The target was protein kinase C from Chromadorea.

Target sequence: MSQLFNGHLKIRLIEAVDIRPTEWSKRFNNNNGAENILLDSYVNIDCDDEYHIGQSSTKPKTNHPIWNEEFQYEVHEGKIMGFSVFHDCALPPDDFVANCRLYFSDLNISTPQDVWIDLEPHGRLHVVIEIKGDLVLEG

Starting minibinder: MRVRISPETARRIKDALVRLAERIRRENPDLFATYYVKREEEDGEPVYDFRFYAFPREPEDLER

Predicted complex (target, then binder):
Amino acid sequence: MSQLFNGHLKIRLIEAVDIRPTEWSKRFNNNNGAENILLDSYVNIDCDDEYHIGQSSTKPKTNHPIWNEEFQYEVHEGKIMGFSVFHDCALPPDDFVANCRLYFSDLNISTPQDVWIDLEPHGRLHVVIEIKGDLVLEG
Amino acid sequence: MRVRISPETARRIKDALVRLAERIRRENPDLFATYYVKREEEDGEPVYDFRFYAFPREPEDLER
């Protein structure tokens, strides 16, 4: 039984740790070699693999980006939020680094939740998430 | 890949990418696979950017 969220979403995107270029990026990224090892990273945040919530600034030359950026979004029957970390390439397209997805139904209502979320294939994301609204059955 | 299509068609494509990523990961423990979808608006019409990523996992990721 799916639950959908209606209400206000606040996200504080704090930081990521242990992120690094993917094996694909190492082999086929001719920009400054497989690894200067340090990423110019940003995060795209979306609802239901479709609706844009926000994009962080790029934090250059670090595998411990600290954003401390806040995003707000009005959710209409939302199920999943997604965080996708990219390396900001001098020439498009940007390289995928890591992602994670989080169900609204797994979150507590009206209580800020300071959590570390595992990124795939590697790394962790530190966020504070607060949702104010209602979970309803998908009907 | 950026395409001008209906939301219904975009959902069908996304669902296919989800299934493909899940199958690749299930059948190939040494591979990671995922997708990314971005919806934009151009000239008042939806435009969808679909991306699919598949690549070898690092040895330490396999230890999980």

All structures and effects on binding described here were computed, so they are presumably sensible estimates, but none was measured.

## Trial 1

The binder received two swaps, K to H at position 14 and T to W at position 34. K14 had formed a salt bridge with target D49, while T34 had touched target F96 and hydrogen-bonded to N99. The modelled interface deteriorated sharply. No reliable pose emerged, perhaps because tryptophan crowded the site or histidine weakened the charge pairing.

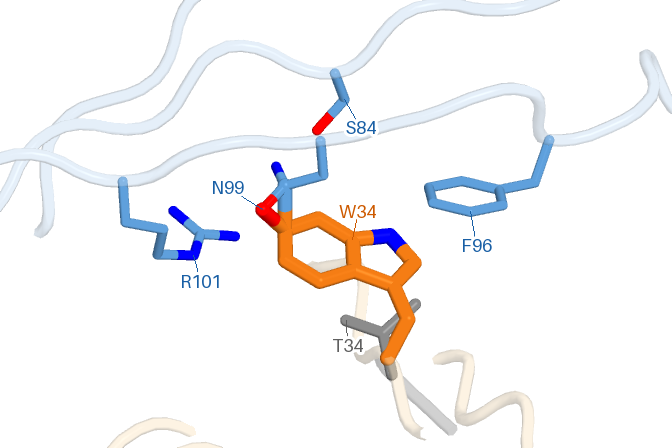
T to W at position 34, with the old side chain gray, the new one orange, and target S84, F96, N99 and R101 blue. Here and below, any dashes link polar atoms that lie close in one sampled model; the description keeps to bonds found in a majority of the models.

## Trial 2

The binder's second strand took F to Y at position 32 and K to R at position 38. F32 had rested against target F96, E120 and P121; K38 had lacked a steady partner. The modelled interface improved, and this became the best design so far.

Y32 kept the ring contacts and added hydrogen bonds to target N99 and E120, while R38 lay against target H52. Binder Y36 gained a hydrogen bond to target D46, although salt bridges elsewhere were lost. The added hydroxyl, arginine's flat tip or both may have helped.

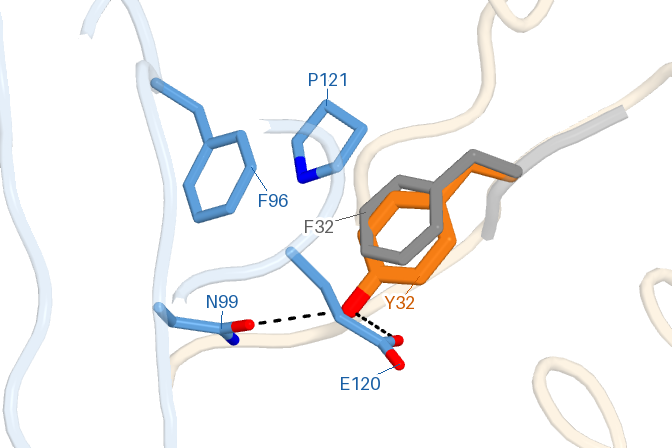
F to Y at position 32, beside target F96, N99, E120 and P121.

## Trial 3

V to K at position 18 accompanied V to F at position 37. Only V37 had made steady contact, with target D49. The modelled interface was essentially unchanged, and neither swap was kept. K18 found no partner, while F37 touched target D49 and made a backbone hydrogen bond with E50. Lost side-chain contacts to E50 may have offset the gains.

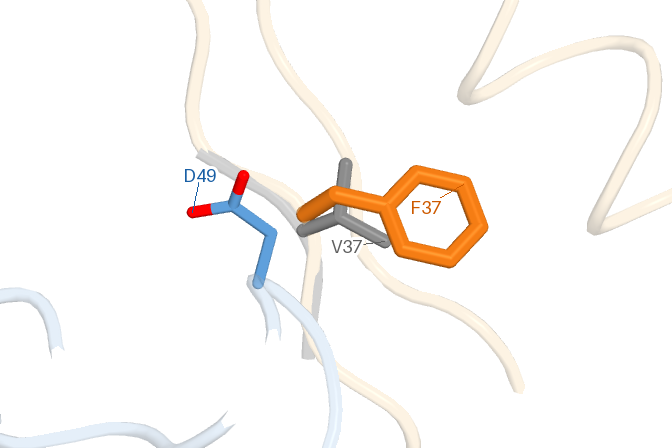
V to F at position 37, beside target D49.

## Trial 4

T to W at position 34 was paired with F to Q at position 55. T34 had contacted target F96 and N99, and F55 target T22, F96 and P121. A large deterioration of the modelled interface followed. The binder could not be placed reliably, again suggesting that tryptophan was too bulky, though losing the F55 ring could also have mattered.

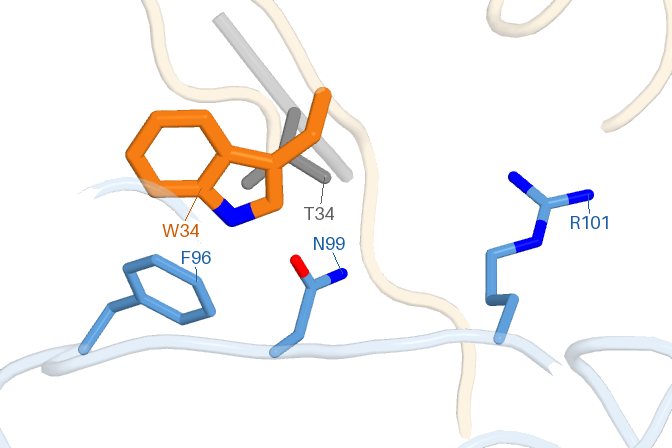
T to W at position 34, near target F96, N99 and R101.

## Trial 5

The swaps were R to N at position 38 and D to L at position 61. R38 had leaned on target H52, and D61 had hydrogen-bonded to target H122. The modelled interface deteriorated greatly. Neither replacement held a contact, and binder Y36 lost target D46. Asparagine was probably too short to stand in for arginine.

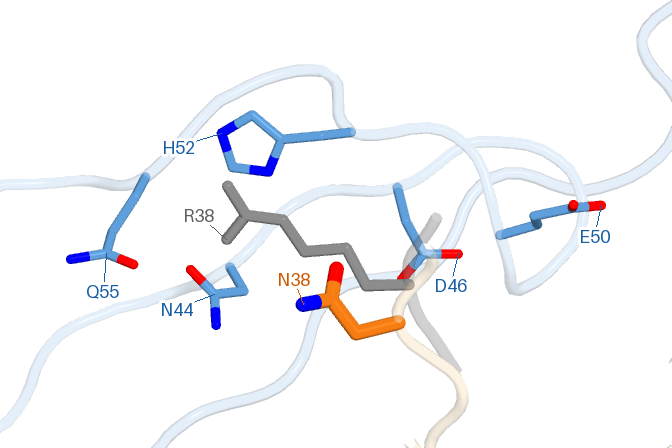
R to N at position 38, with target N44, D46, E50, H52 and Q55.

## Trial 6

This trial combined Y to A at position 32 with Y to H at position 35. Y32 had engaged target F96, N99, E120 and P121, and Y35 target D49 and R101. Together the swaps caused a severe deterioration of the modelled interface. A32 reached only target P121. H35 hydrogen-bonded to target D49, N99 and R101, but this apparently could not make up for the lost packing.

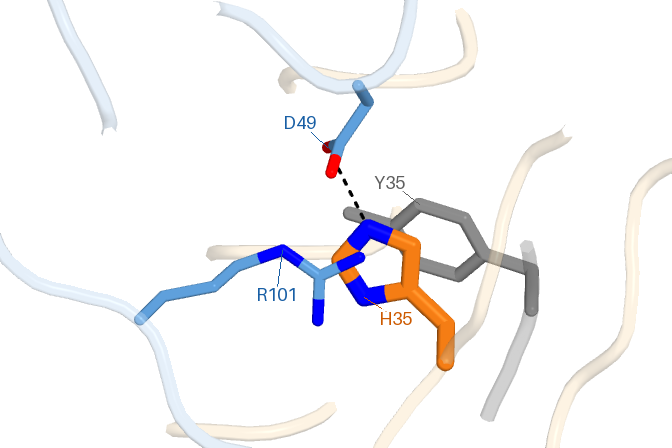
Y to H at position 35, beside target D49 and R101.

## Trial 7

R to Q at position 38 came with Y to N at position 48. R38 had touched target H52, while Y48 had offered its ring and a hydrogen bond to target E50. The modelled interface deteriorated markedly. Q38 hydrogen-bonded to target H52, but N48 had no lasting contact, suggesting that the smaller amides covered this surface poorly.

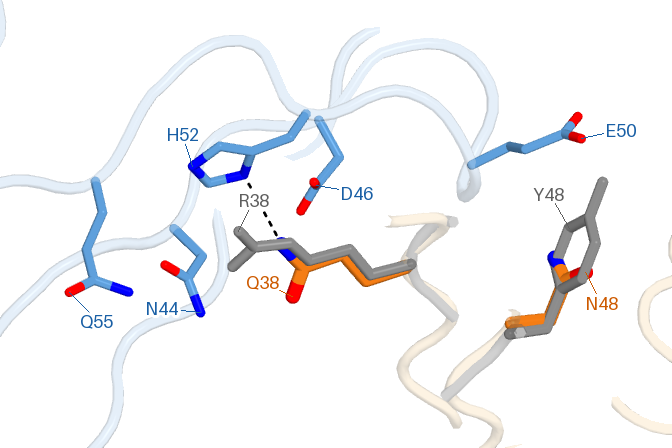
R to Q at position 38 and Y to N at position 48, with target N44, D46, E50, H52 and Q55.

## Trial 8

Lysine entered twice, as V to K at position 37 and Y to K at position 48. The old residues had contacted target D49 and E50, respectively. The deterioration of the modelled interface was large, and no dependable pose remained. Even beside acidic residues, positive charge seemed a poor substitute for packing.

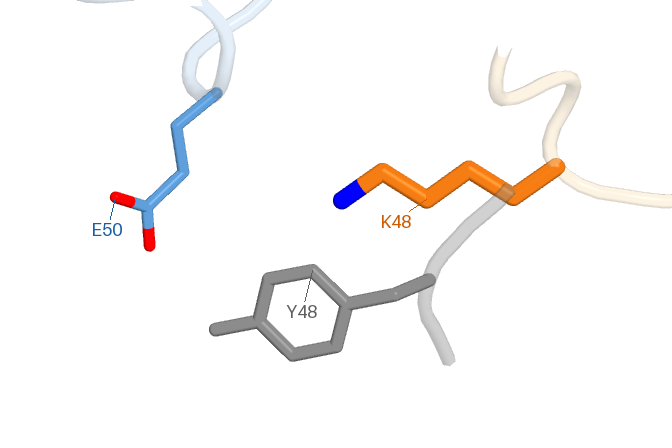
Y to K at position 48, near target E50, with the variant laid onto the earlier design's pose.

## Trial 9

Y to H at position 32 was joined by Y to H at position 36. Y32 had covered the patch around target F96, while Y36 had sat among target N44, D46, S84 and F86. The modelled interface deteriorated steeply. The binder's placement became uncertain, possibly because the smaller, more polar rings filled these sites less well.

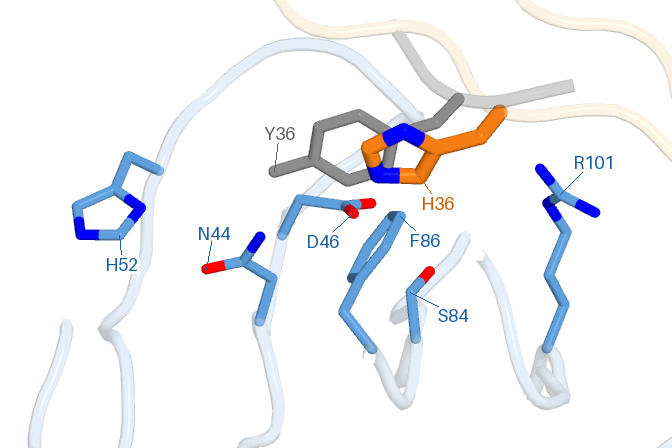
Y to H at position 36, among target N44, D46, H52, S84, F86 and R101.

## Trial 10

The next swaps were R to Q at position 51 and D to A at position 61. R51 had grazed target F86, and D61 had hydrogen-bonded to target H122. With this pair the modelled interface improved, and both joined the best design so far.

Neither new residue touched the target steadily. Binder T34 gained packing against target N99 and a hydrogen bond to R101, while binder Y32 lost its bond to target E120. These contacts did not clearly explain the gain.

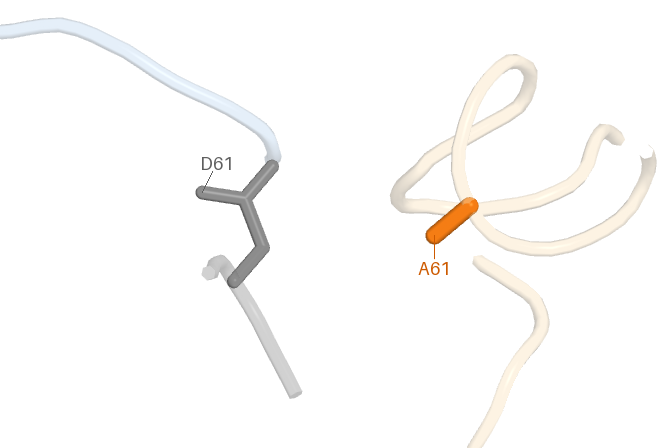
D to A at position 61, with the old binder laid onto the new pose and no target residue close enough to draw.

## Trial 11

R to S at position 38 was tried with F to W at position 55. R38 had met target H52, and F55 target T22, F96 and P121. The modelled interface deteriorated substantially. S38 only brushed the target, W55 missed target P121, and binder Y36 lost target D46. Serine may have been too small, or tryptophan poorly shaped for its site.

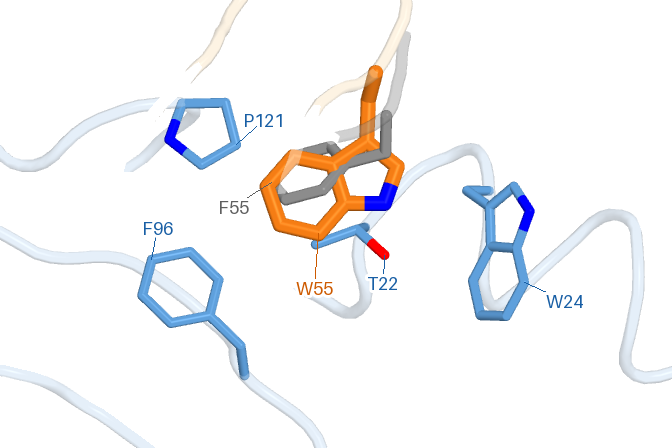
F to W at position 55, beside target T22, W24, F96 and P121.

## Trial 12

The binder took Y to N at position 32 and Y to I at position 36. Besides packing, Y32 had hydrogen-bonded to target N99, and Y36 to target N44 and D46. The result was a sharp deterioration of the modelled interface, with no trustworthy pose. Neither replacement combined a broad ring with a polar tip, which these sites seemed to prefer.

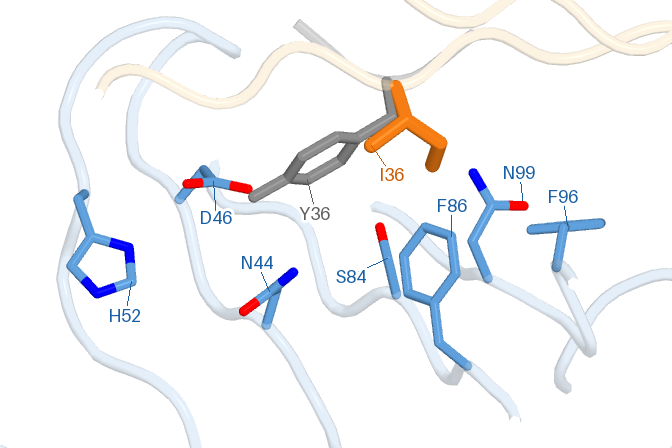
Y to I at position 36, among target residues including N44, D46, S84 and F86.

## Trial 13

Y to R at position 35 accompanied R to F at position 57. Y35 had lain against target D49 and R101, while R57 had formed a salt bridge with target E120 and a backbone hydrogen bond to H122. The modelled interface deteriorated. R35 paired with target D49 but stood close to the positive R101, and F57 touched target P121. Charge repulsion or the loss of R57's bonds could have been responsible.

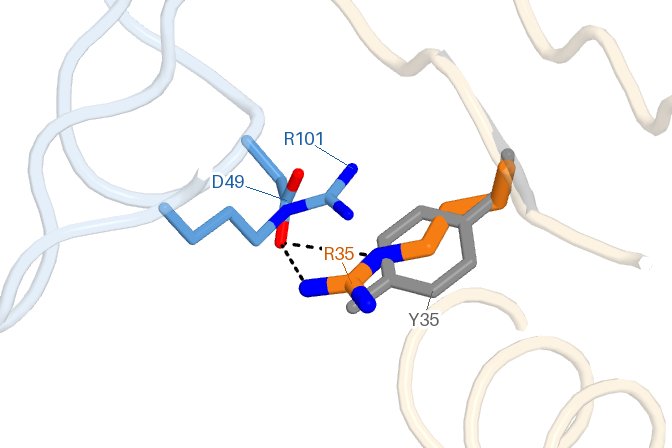
Y to R at position 35, beside target D49 and R101.

## Trial 14

This trial made Y to F at position 36 and R to E at position 39. Y36 had hydrogen-bonded to target N44 and D46; R39 had held target E50 through both backbone pairing and a salt bridge. The modelled interface deteriorated severely, leaving no credible pose. Likely causes were the missing hydroxyl, an acid placed beside another acid, or both.

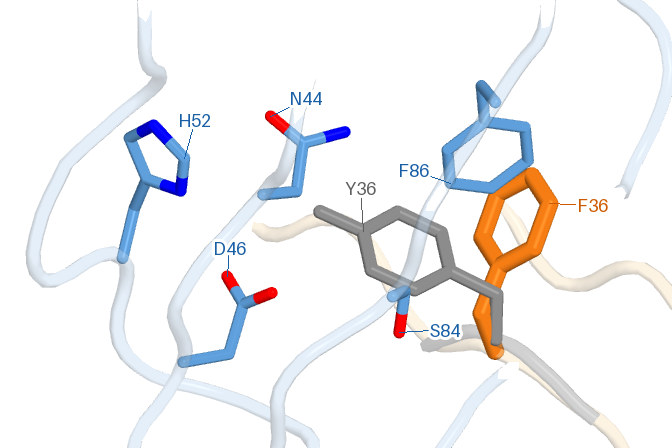
Y to F at position 36, with target N44, D46, H52, S84 and F86, the variant laid onto the earlier design's pose.

## Trial 15

Neighbouring residues changed, V to L at position 37 and R to F at position 38. They had touched target D49 and H52, respectively. There was a large deterioration of the modelled interface. F38 still met target H52, but L37 made only glancing contact and the pose shifted. Binder R39 lost its backbone bond to target E50, suggesting that the strand had slipped.

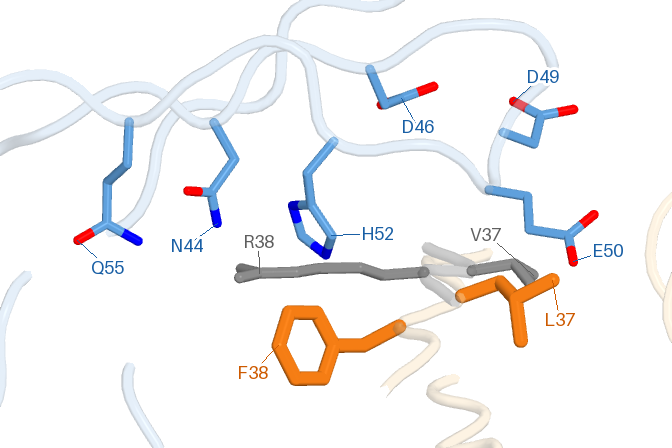
R to F at position 38 and V to L at position 37, with target N44, D46, D49, E50, H52 and Q55.

## Trial 16

Y to E at position 48 was combined with E to S at position 60. Y48 had packed against and hydrogen-bonded to target E50, while E60 had skimmed target R20. The swaps made the modelled interface deteriorate. S60 had no steady partner, and E48 sat near target E50, probably replacing a favorable contact with repulsion.

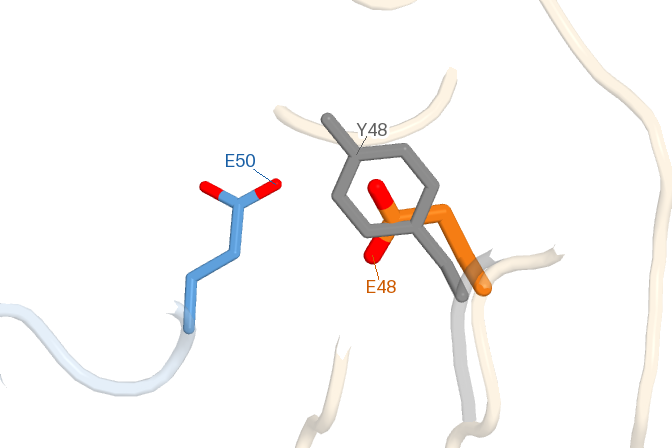
Y to E at position 48, beside target E50.

## What the predictions favored

The best design overall came from trial 10, with a modelled interface greatly improved over the start. It carried F to Y at position 32, K to R at position 38, R to Q at position 51 and D to A at position 61.

Final sequence: MRVRISPETARRIKDALVRLAERIRRENPDLYATYYVRREEEDGEPVYDFQFYAFPREPEALER

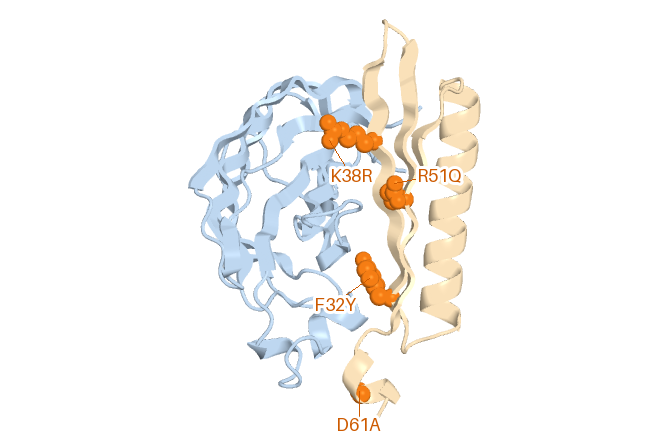
The whole final complex, with the target pale blue, the binder pale orange, and side chains that differ from the start as orange spheres.

The binder's second strand carried most of the predicted interface. Because swaps came in pairs, preferences at single positions remained inferences. The predictions favored tyrosine at position 32 against target F96, N99 and P121, at 35 beside target D49 and R101, and at 36 among target N44, D46 and F86. They also favored compact threonine and valine at 34 and 37, arginine at 38 against target H52, and arginine at 39 paired with target E50. Beyond that strand, binder Y48 supported target E50, binder Y53 and F55 covered target F96, and binder R57 paired with target E120.

The predictions disfavored tryptophan at position 34, smaller residues in place of the contacting tyrosines or R38, and like charges beside target E50 or R101.